# Side-chain swaps in a nanobody against a resolvase-like protein

The target is a resolvase-like protein from Amycolatopsis.

Target sequence: MADNSYPDLCDLRDRLATLPLPKLAASKPPAVYGYVRTAVFDMAYADGCTDLLRDWSQREGWRLGGVFRDLGVLGSVLERPGFTGLLDVLRLPDSTAALVLTNRHLSDSNSVAAHLTQTIRRTGATLRVLADVIEANGVCEP

Starting nanobody, numbered sequentially along its chain: QVQLQESGGGLVQAGGSLRLSCAASGSISSDDVMGWYRQAPGKQREFVAISHGDSTVEAGSVKGRFTISRDNAKNTVYLQMNSLEPEDTAVYYCNVIVGYNRYWGQGTQVTVSA

A model of the two together, with the target as the first chain:
């Protein structure tokens, strides 16, 4: 196993630090839930993903209620125990969003990612993708 | 392949406490999803609490009163229910997700009297 060599996490973490800070924290922060999927069992990578989701939530003033994980699950697979647990909590009245770092956590396949996104939206929650937020701000000078 | 046995239900006065247990037979890992749901007469089954990895989530209606925990050595999940109210009266079901399969227990009755 490569020793703490996760360039994509390092890049996302560096870019997270460049995002605009929110002006004021809400007095009742909305509940959000993270999701992590890896094709291979890699606890260190999953822990790094979890830490970054926590940092993102903290910067935004969201309450991160938990992070659901499917380790060693291929992107082509639709039945995912962690994702199923995520859907259960997204149906809670105080939940507002699912968070992923990149769309690859849903799937490398556009059709599977779209399906899982729709499934999340059917709970009433939104999906927020850190890489997309970073790209949107990168188009406009920092 | 997974069998679930709930216990700990019963009658309790409002303001009281109960601790539900659910023992799972078969191969359960610490990363498998274990949780509790409940169903009151004439209502749909509703989420109570879930445990997955290091995360625990309790429904807003029970947060602060109910706490989920698990003992991985015994393949057992617990629901500590404090400050019980008559509206908590329901059949409580253990639920486990292992691989691609969701398993349900037979349920245990909790009745909270005024």
């Amino acid at each position: 196993m490569a020793d703490n060599s996760y360039p994509d996490l390092c890049d996302l973490r560096d870019r997270l630090a460049t995002l605009p800070l929110p002006k004021l924290a809400a007095s009742k922060p909305p509940a959000v839930y993270g999701y992590v999927r890896t094709a291979v069992f890699d606890m260190a990578y999953a822990d790094g993903c979890t830490d970054l989701l926590r940092d993102w939530s903290q910067r935004e003033g969201w309450r991160l209620g938990g992070v659901f994980r499917d380790l060693g699950v291929l992107g082509s697979v639709l039945e995912r125990p962690g994702f199923t647990g995520l859907l259960d909590v997204l149906r809670l009245p105080d939940s507002t969003a699912a968070l992923v770092l990149t769309n690859r956590h849903l799937s490398d396949s556009n059709s599977v990612a779209a399906h899982l996104t729709q499934t999340i939206r059917r709970t009433g929650a939104t999906l927020r993708v850190l890489a997309d937020v970073i790209e949107a701000n990168g188009v406009c000078e920092p | 392949q997974v069998q679930l046995q709930e216990s700990g239900g019963g009658l309790v006065q409002a303001g009281g406490s109960l601790r539900l247990s659910c023992a799972a037979s078969g191969s359960i890992s610490s990363d498998d999803v274990m949780g509790w749901y409940r169903q009151a007469p004439g209502k749909q089954r509703e989420f109570v609490a879930i445990s997955h990895g290091d995360s625990t989530v309790e429904a807003g209606s029970v947060k602060g009163r109910f706490t989920i925990s698990r003992d991985n050595a015994k393949n057992t999940v617990y629901l500590q229910m404090n400050s019980l109210e008559p509206e908590d009266t329901a059949v409580y079901y253990c639920n486990v997700i292992v691989g691609y399969n969701r398993y349900w227990g037979q349920g245990t009755q909790v009745t909270v009297s005024a």

All structures here, and all gains, losses and ties, are computed rather than measured.

## Trial 1: I50D/I97M

Together, I50D in CDR2 and I97M in CDR3 are predicted to destabilize the complex severely. In the starting nanobody, Ile50 rests against target Phe68 and Gly85, and Ile97 against target Pro81 and Thr84. The variant cannot be placed reliably on the target. Burying a carboxylate beside a phenyl ring is a plausible cause, but the flexible methionine could also contribute. The start remains the running best.

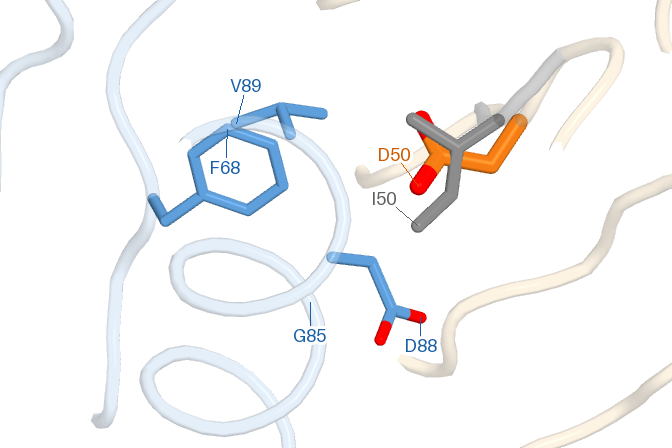
I50D laid onto the earlier pose, with the old side chain gray, the new one orange, and target Phe68, Gly85, Asp88 and Val89 blue. Here and below, any dashes link polar atoms that lie close in one sampled model; the description keeps to bonds found in a majority of the models.

## Trial 2: V57L

The CDR2 swap V57L is predicted to destabilize the complex greatly and is dropped. Binder Val57 nestles against target Tyr33 and Val89, whereas Leu57 meets target Arg91, with the nanobody in a different pose. Both side chains are hydrophobic, so the likely difficulty is shape: leucine is longer and branches farther from the backbone.

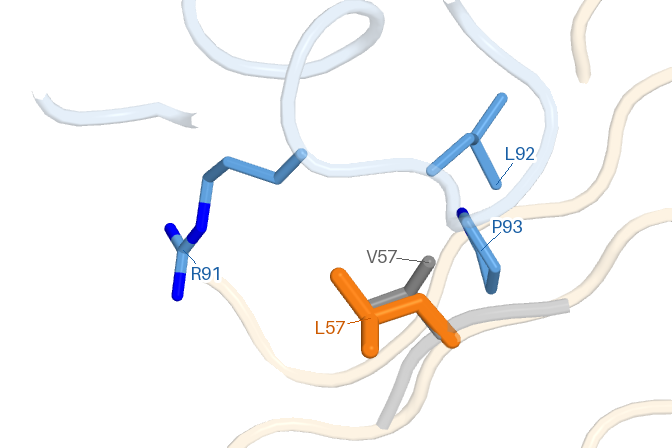
V57L near target Arg91, Leu92 and Pro93, with the old binder laid onto the new pose.

## Trial 3: V33T

In CDR1, V33T is predicted to stabilize the complex. Binder Val33 only grazes target Pro81, but Thr33 forms a hydrogen bond to that residue's backbone. Threonine keeps valine's branched shape while replacing a methyl with a hydroxyl, so it probably gains the bond without needing extra room. Although binder Tyr100 loses its contact with target Val77, this variant becomes the running best.

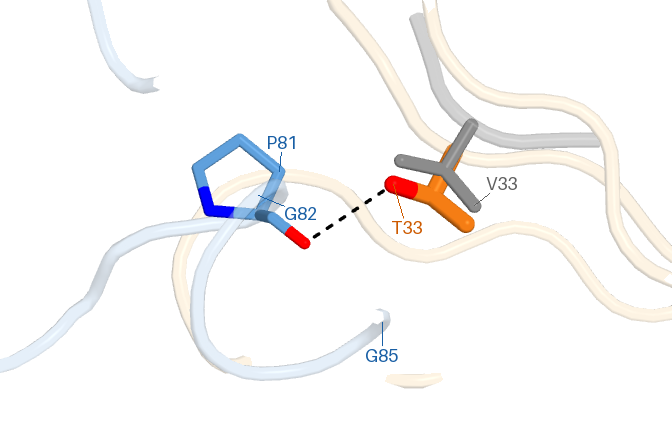
V33T beside target Pro81, Gly82 and Gly85.

## Trial 4: Y100F/R102G

The CDR3 pair Y100F/R102G is predicted to destabilize the complex sharply. In the running best, Tyr100 lies against target Glu79, and Arg102 forms a salt bridge with target Asp88. The swaps remove a hydroxyl and an entire charged side chain, and no dependable binding arrangement emerges. Losing the salt bridge looks costly, but this trial cannot separate the two effects. Neither swap is kept.

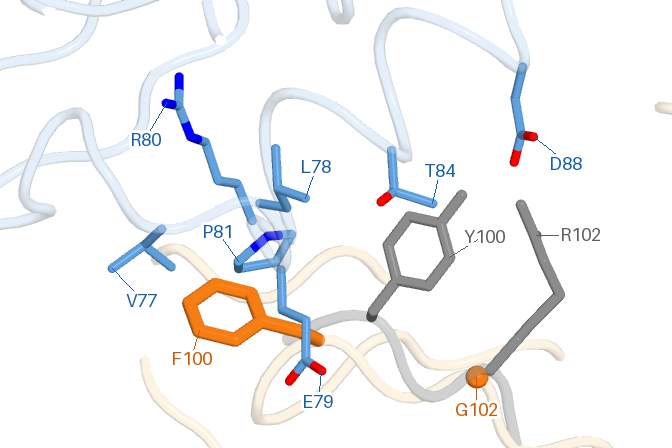
Y100F/R102G overlaid on the earlier pose, near target Val77, Glu79, Thr84 and Asp88.

## Trial 5: H52Y

A large destabilization of the complex is predicted for H52Y in CDR2. Binder His52 both touches target Phe68 and hydrogen-bonds to the backbone of target Arg69. The variant's position is uncertain. Tyrosine remains aromatic, but its polar group lies much farther out, where it probably cannot make the same bond. Histidine stays.

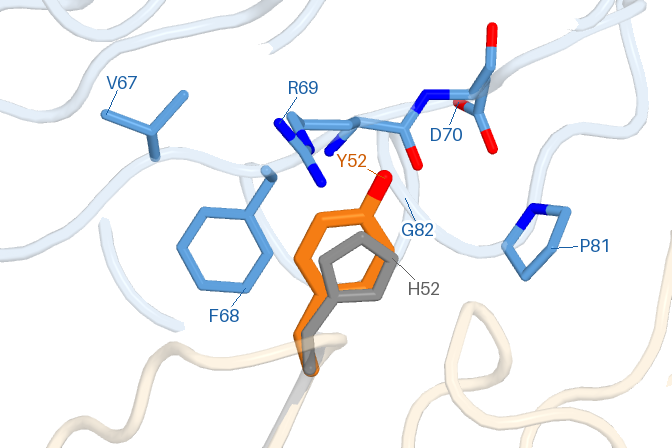
H52Y set onto the earlier pose, near target Val67, Phe68, Arg69 and Pro81.

## Trial 6: A59P

A59P, also in CDR2, is predicted to destabilize the complex strongly and is discarded. Binder Ala59 merely brushes target Leu92, yet the proline variant has no well-defined placement. So slight a contact does not explain the result. Proline restricts the backbone and removes an amide hydrogen, which may distort this stretch of the nanobody.

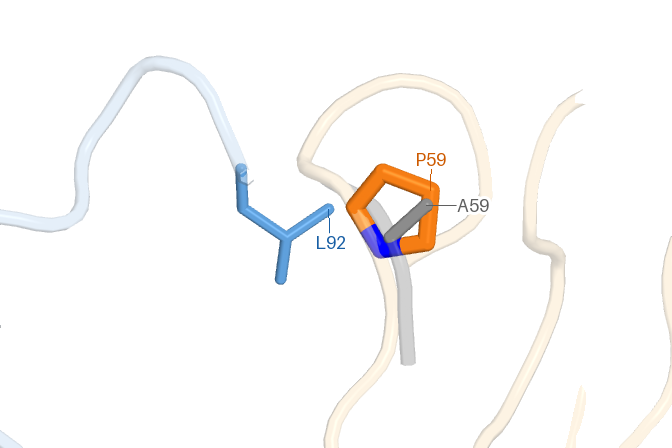
A59P superimposed on the earlier pose, beside target Leu92.

## Trial 7: V57A/I97T

Combining V57A in CDR2 with I97T in CDR3 is predicted to destabilize the complex greatly. Alanine shortens the side chain that meets target Tyr33 and Val89, while threonine offers target Pro81 and Thr84 a smaller, more polar partner than isoleucine. The new contacts cannot be read with confidence. Lost nonpolar packing at either site could be responsible, and both swaps are rejected.

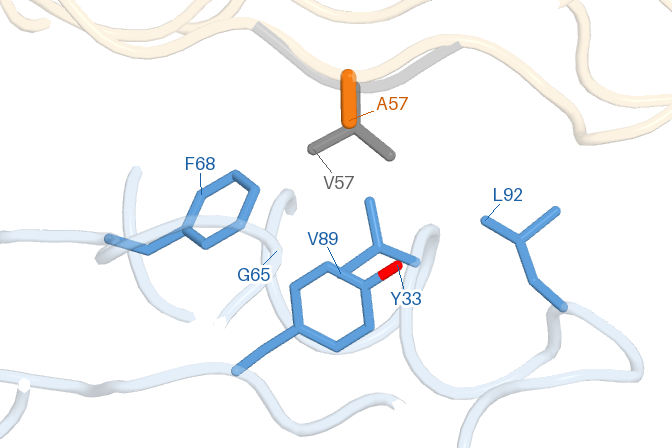
V57A laid onto the earlier pose, among target Tyr33, Phe68, Val89 and Leu92.

## Trial 8: D31V/V57F

With D31V in CDR1 and V57F in CDR2, the prediction is a heavily destabilized complex. Binder Asp31, which forms a salt bridge with target Arg69 in the starting design, only skims target Phe41 in the running best. Binder Val57 still sits against target Tyr33 and Val89. The variant finds no convincing orientation, perhaps because phenylalanine crowds that site, although neither swap is tested alone here. The running best stands.

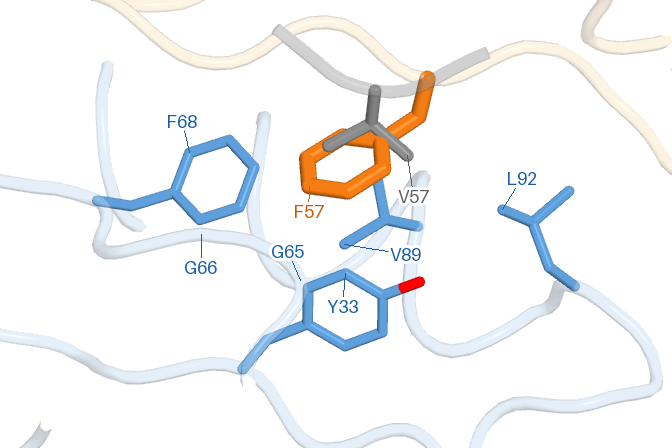
V57F among target Tyr33, Phe68, Val89 and Leu92.

## Trial 9: V57F

On its own, V57F is predicted to destabilize the complex severely, so this swap suffices to account for trial 8. Valine's fit against target Tyr33 and Val89 again gives way to an uncertain placement. Taken with the leucine result, this suggests little spare room around binder position 57, where valine is retained.

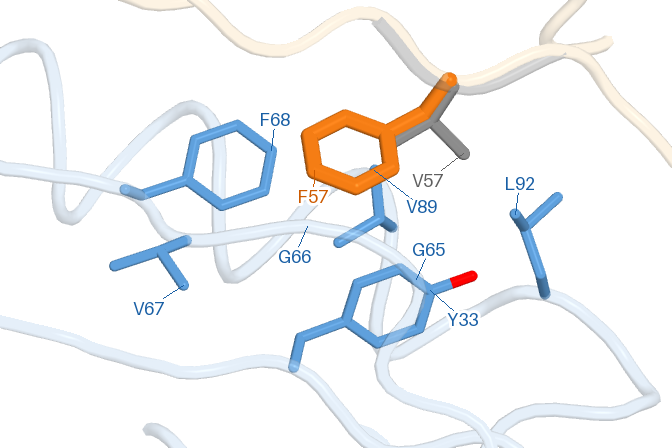
V57F overlaid on the earlier pose, near target Tyr33, Gly66, Phe68 and Val89.

## Trial 10: S55P

The CDR2 swap S55P is predicted to destabilize the complex by a wide margin. Binder Ser55 lies close against target Gly66 and hydrogen-bonds to the backbone of target Val67. Proline has neither a hydroxyl nor an amide hydrogen to donate, and its ring may bend the loop. Either effect could explain why the variant lacks a settled pose. Serine stays.

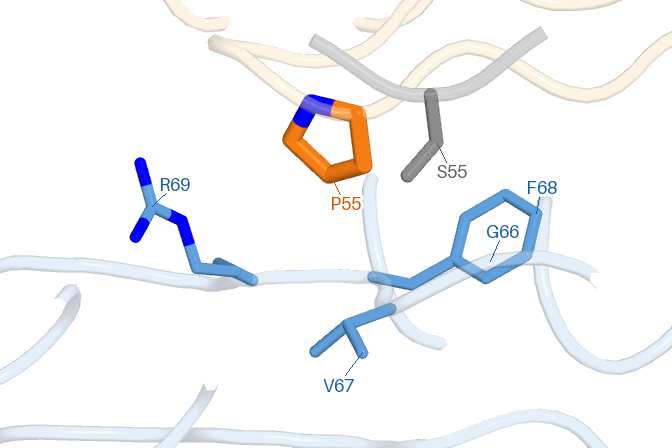
S55P alongside target Gly66, Val67, Phe68 and Arg69.

## Trial 11: G53Y

Stabilization of the complex is predicted for G53Y in CDR2. Binder Gly53 has no consistent contact with the target, whereas Tyr53 reaches target Met43 and Arg69. A broad aromatic ring suits both methionine's nonpolar side chain and the long, flat-tipped side chain of arginine, so the gain probably comes from extending the interface. The running best now carries V33T/G53Y.

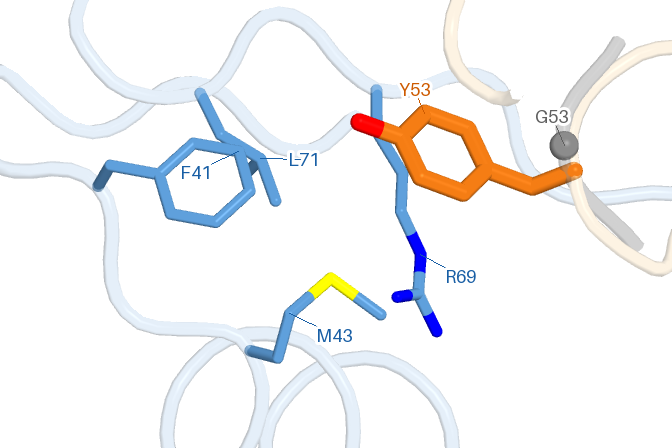
G53Y with target Phe41, Met43, Arg69 and Leu71.

## Trial 12: R102G

R102G alone, in CDR3, is predicted to destabilize the complex sharply and is not kept. Glycine cannot replace the salt bridge from binder Arg102 to target Asp88, and the nanobody's position becomes unclear. The lost charge pair is the simplest explanation, though a looser backbone may add to it. This swap could therefore account for trial 4, leaving the effect of Y100F unknown.

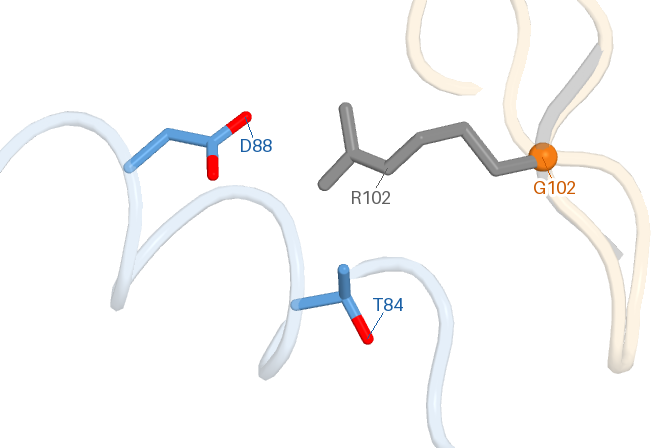
R102G set onto the earlier pose, near target Thr84 and Asp88.

## Trial 13: D31L/Y100R

D31L in CDR1 and Y100R in CDR3 are together predicted to stabilize the complex. Binder Asp31 by now has no steady partner, while Leu31 settles against target Phe41, Arg69 and Leu71, a largely nonpolar patch suited to leucine. Binder Tyr100 touches target Val77 again at this stage, as well as target Glu79. Its replacement, Arg100, gives up the valine contact but stays against the glutamate and adds a salt bridge to it. Either swap or both may supply the gain, and both join the running best.

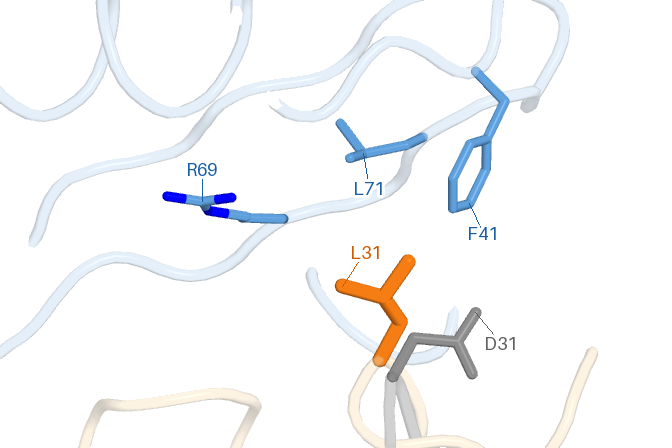
D31L beside target Phe41, Arg69 and Leu71.

## Trial 14: I50D/S55D

The CDR2 pair I50D/S55D is predicted to destabilize the complex greatly. One carboxylate replaces the isoleucine lying on target Phe68 and Gly85, and the other replaces the serine bonded to the backbone of target Val67. No trustworthy pose results, and the pair is dropped. Stripping water from these charges is probably expensive. I50D also appears in trial 1, but is isolated in neither case.

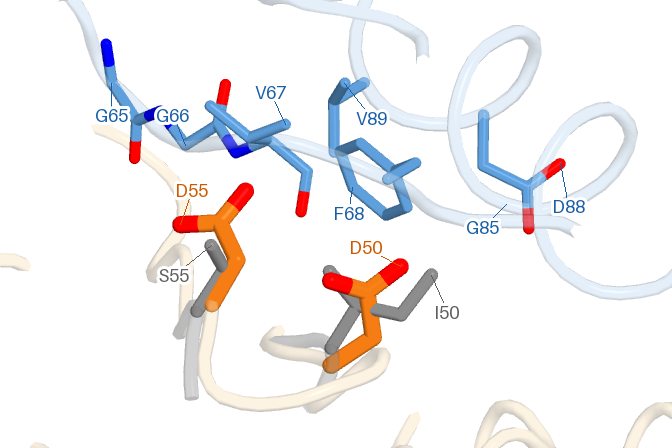
I50D/S55D laid onto the earlier pose, near target Gly66, Val67, Phe68 and Gly85.

## Trial 15: S55R/R102Q

For S55R in CDR2 with R102Q in CDR3, a major destabilization of the complex is predicted. Arginine brings bulk where binder Ser55 closely approaches target Gly66 and Val67, and neutral glutamine cannot form a salt bridge with target Asp88. Either change could be at fault, and the modelled placement is too uncertain to say more. Neither is carried forward.

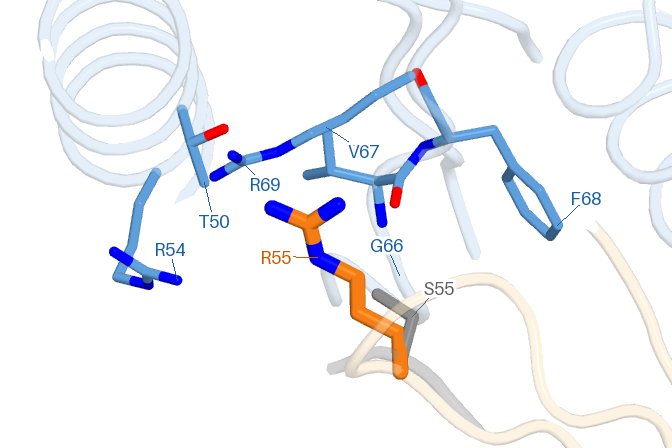
S55R superimposed on the earlier pose, near target Thr50, Arg54, Gly66 and Val67.

## Trial 16: I50Y/Y53N

I50Y/Y53N, both in CDR2, is predicted to destabilize the complex strongly. Binder Tyr50 keeps the contacts with target Phe68 and Gly85 and adds packing and a hydrogen bond with target Asp88, while binder Val57 gains a contact with target Phe68. Binder Asn53 still touches target Arg69 but no longer reaches target Met43.

Elsewhere, binder Thr33 loses its hydrogen bond to target Pro81, and binder Phe47 and His52 lose their packing against target Asp88 and Arg69, respectively. The larger ring at position 50 may displace its neighbours, or the missing ring at 53 may matter more. A new hydrogen bond need not outweigh such losses, and the running best is unchanged.

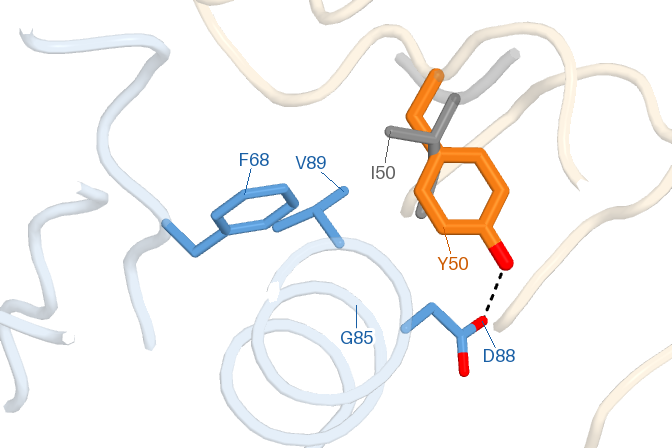
I50Y among target Phe68, Gly85, Asp88 and Val89.

## Trial 17: R100H

R100H in CDR3 is predicted to leave the stability of the complex about the same. Binder His100 still lies against target Glu79, but a hydrogen bond to that residue's backbone replaces arginine's salt bridge. One polar contact apparently compensates for the other, suggesting that this salt bridge is replaceable. The running best keeps Arg100.

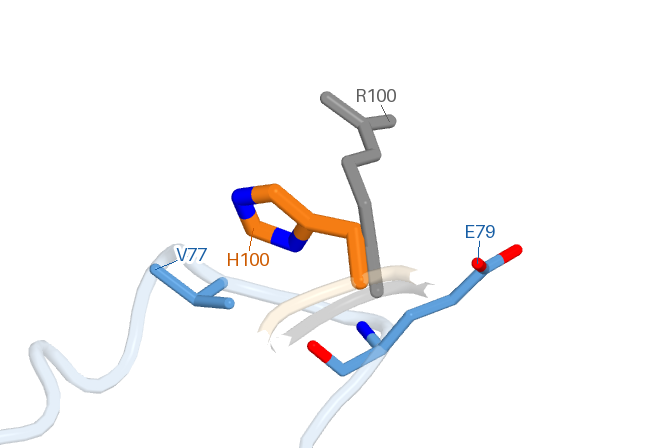
R100H beside target Val77 and Glu79.

## Trial 18: H52V

In CDR2, H52V is predicted to destabilize the complex severely and is rejected. Binder His52 now rests against target Phe68 and Arg69 and keeps its bond to the latter's backbone. Valine's side chain cannot hydrogen-bond, and the variant has no reliable orientation. Since larger tyrosine and smaller valine both fare badly, the site probably depends on histidine's compact ring and well-placed nitrogen.

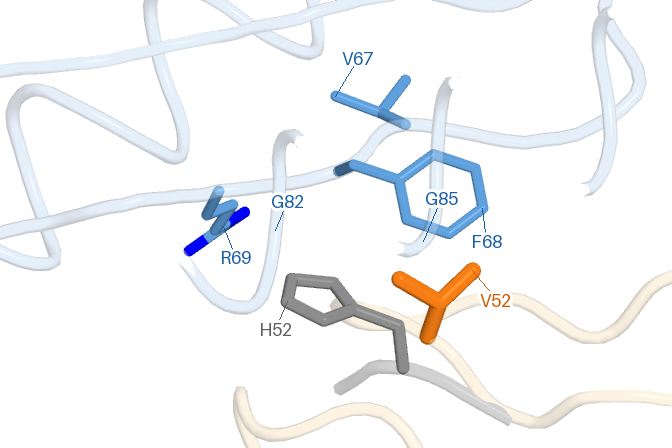
H52V overlaid on the earlier pose, near target Val67, Phe68, Arg69 and Gly85.

## The final design and what the target wants

The overall best design carries D31L/V33T/G53Y/Y100R, which together are predicted to stabilize the complex greatly relative to the start. Its interface is modelled with confidence.

Final sequence: QVQLQESGGGLVQAGGSLRLSCAASGSISSLDTMGWYRQAPGKQREFVAISHYDSTVEAGSVKGRFTISRDNAKNTVYLQMNSLEPEDTAVYYCNVIVGRNRYWGQGTQVTVSA

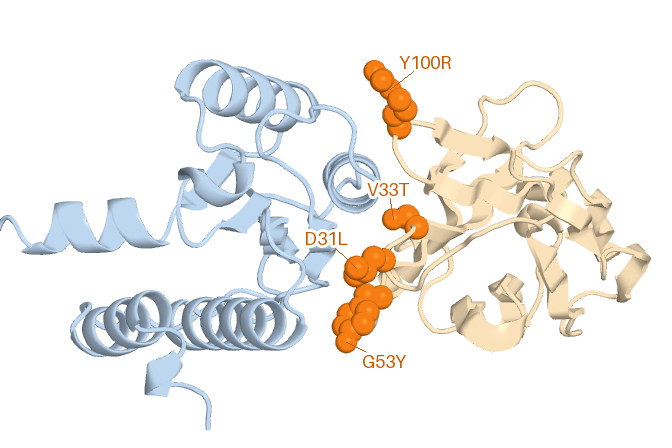
The whole final complex, with the target pale blue, the binder pale orange and the side chains that differ from the start as orange spheres.

The predictions favor a closely fitted CDR2 around target Phe68: histidine at binder position 52 and serine at 55 to bond with the target backbone, and isoleucine at 50 and valine at 57 for nonpolar packing. They also favor keeping binder Arg102 opposite target Asp88. The nanobody's framework residues Tyr37 and Phe47 meet the same aspartate, although no swap tests them.

Around this core, the predicted gains involve positions that previously made little contact. Threonine at binder position 33 bonds to the backbone of target Pro81, and tyrosine at 53 covers target Met43 and Arg69. Binder Leu31, against target Phe41 and Leu71, is favored jointly with binder Arg100 at target Glu79, where histidine serves about equally well.

The predictions argue against larger side chains at binder position 57, tyrosine or valine at 52, proline at 55 or 59, and glycine at 102. Charge or bulk at 50 and 55, and replacements for binder Ile97, also look unfavorable, though that evidence comes only from paired swaps.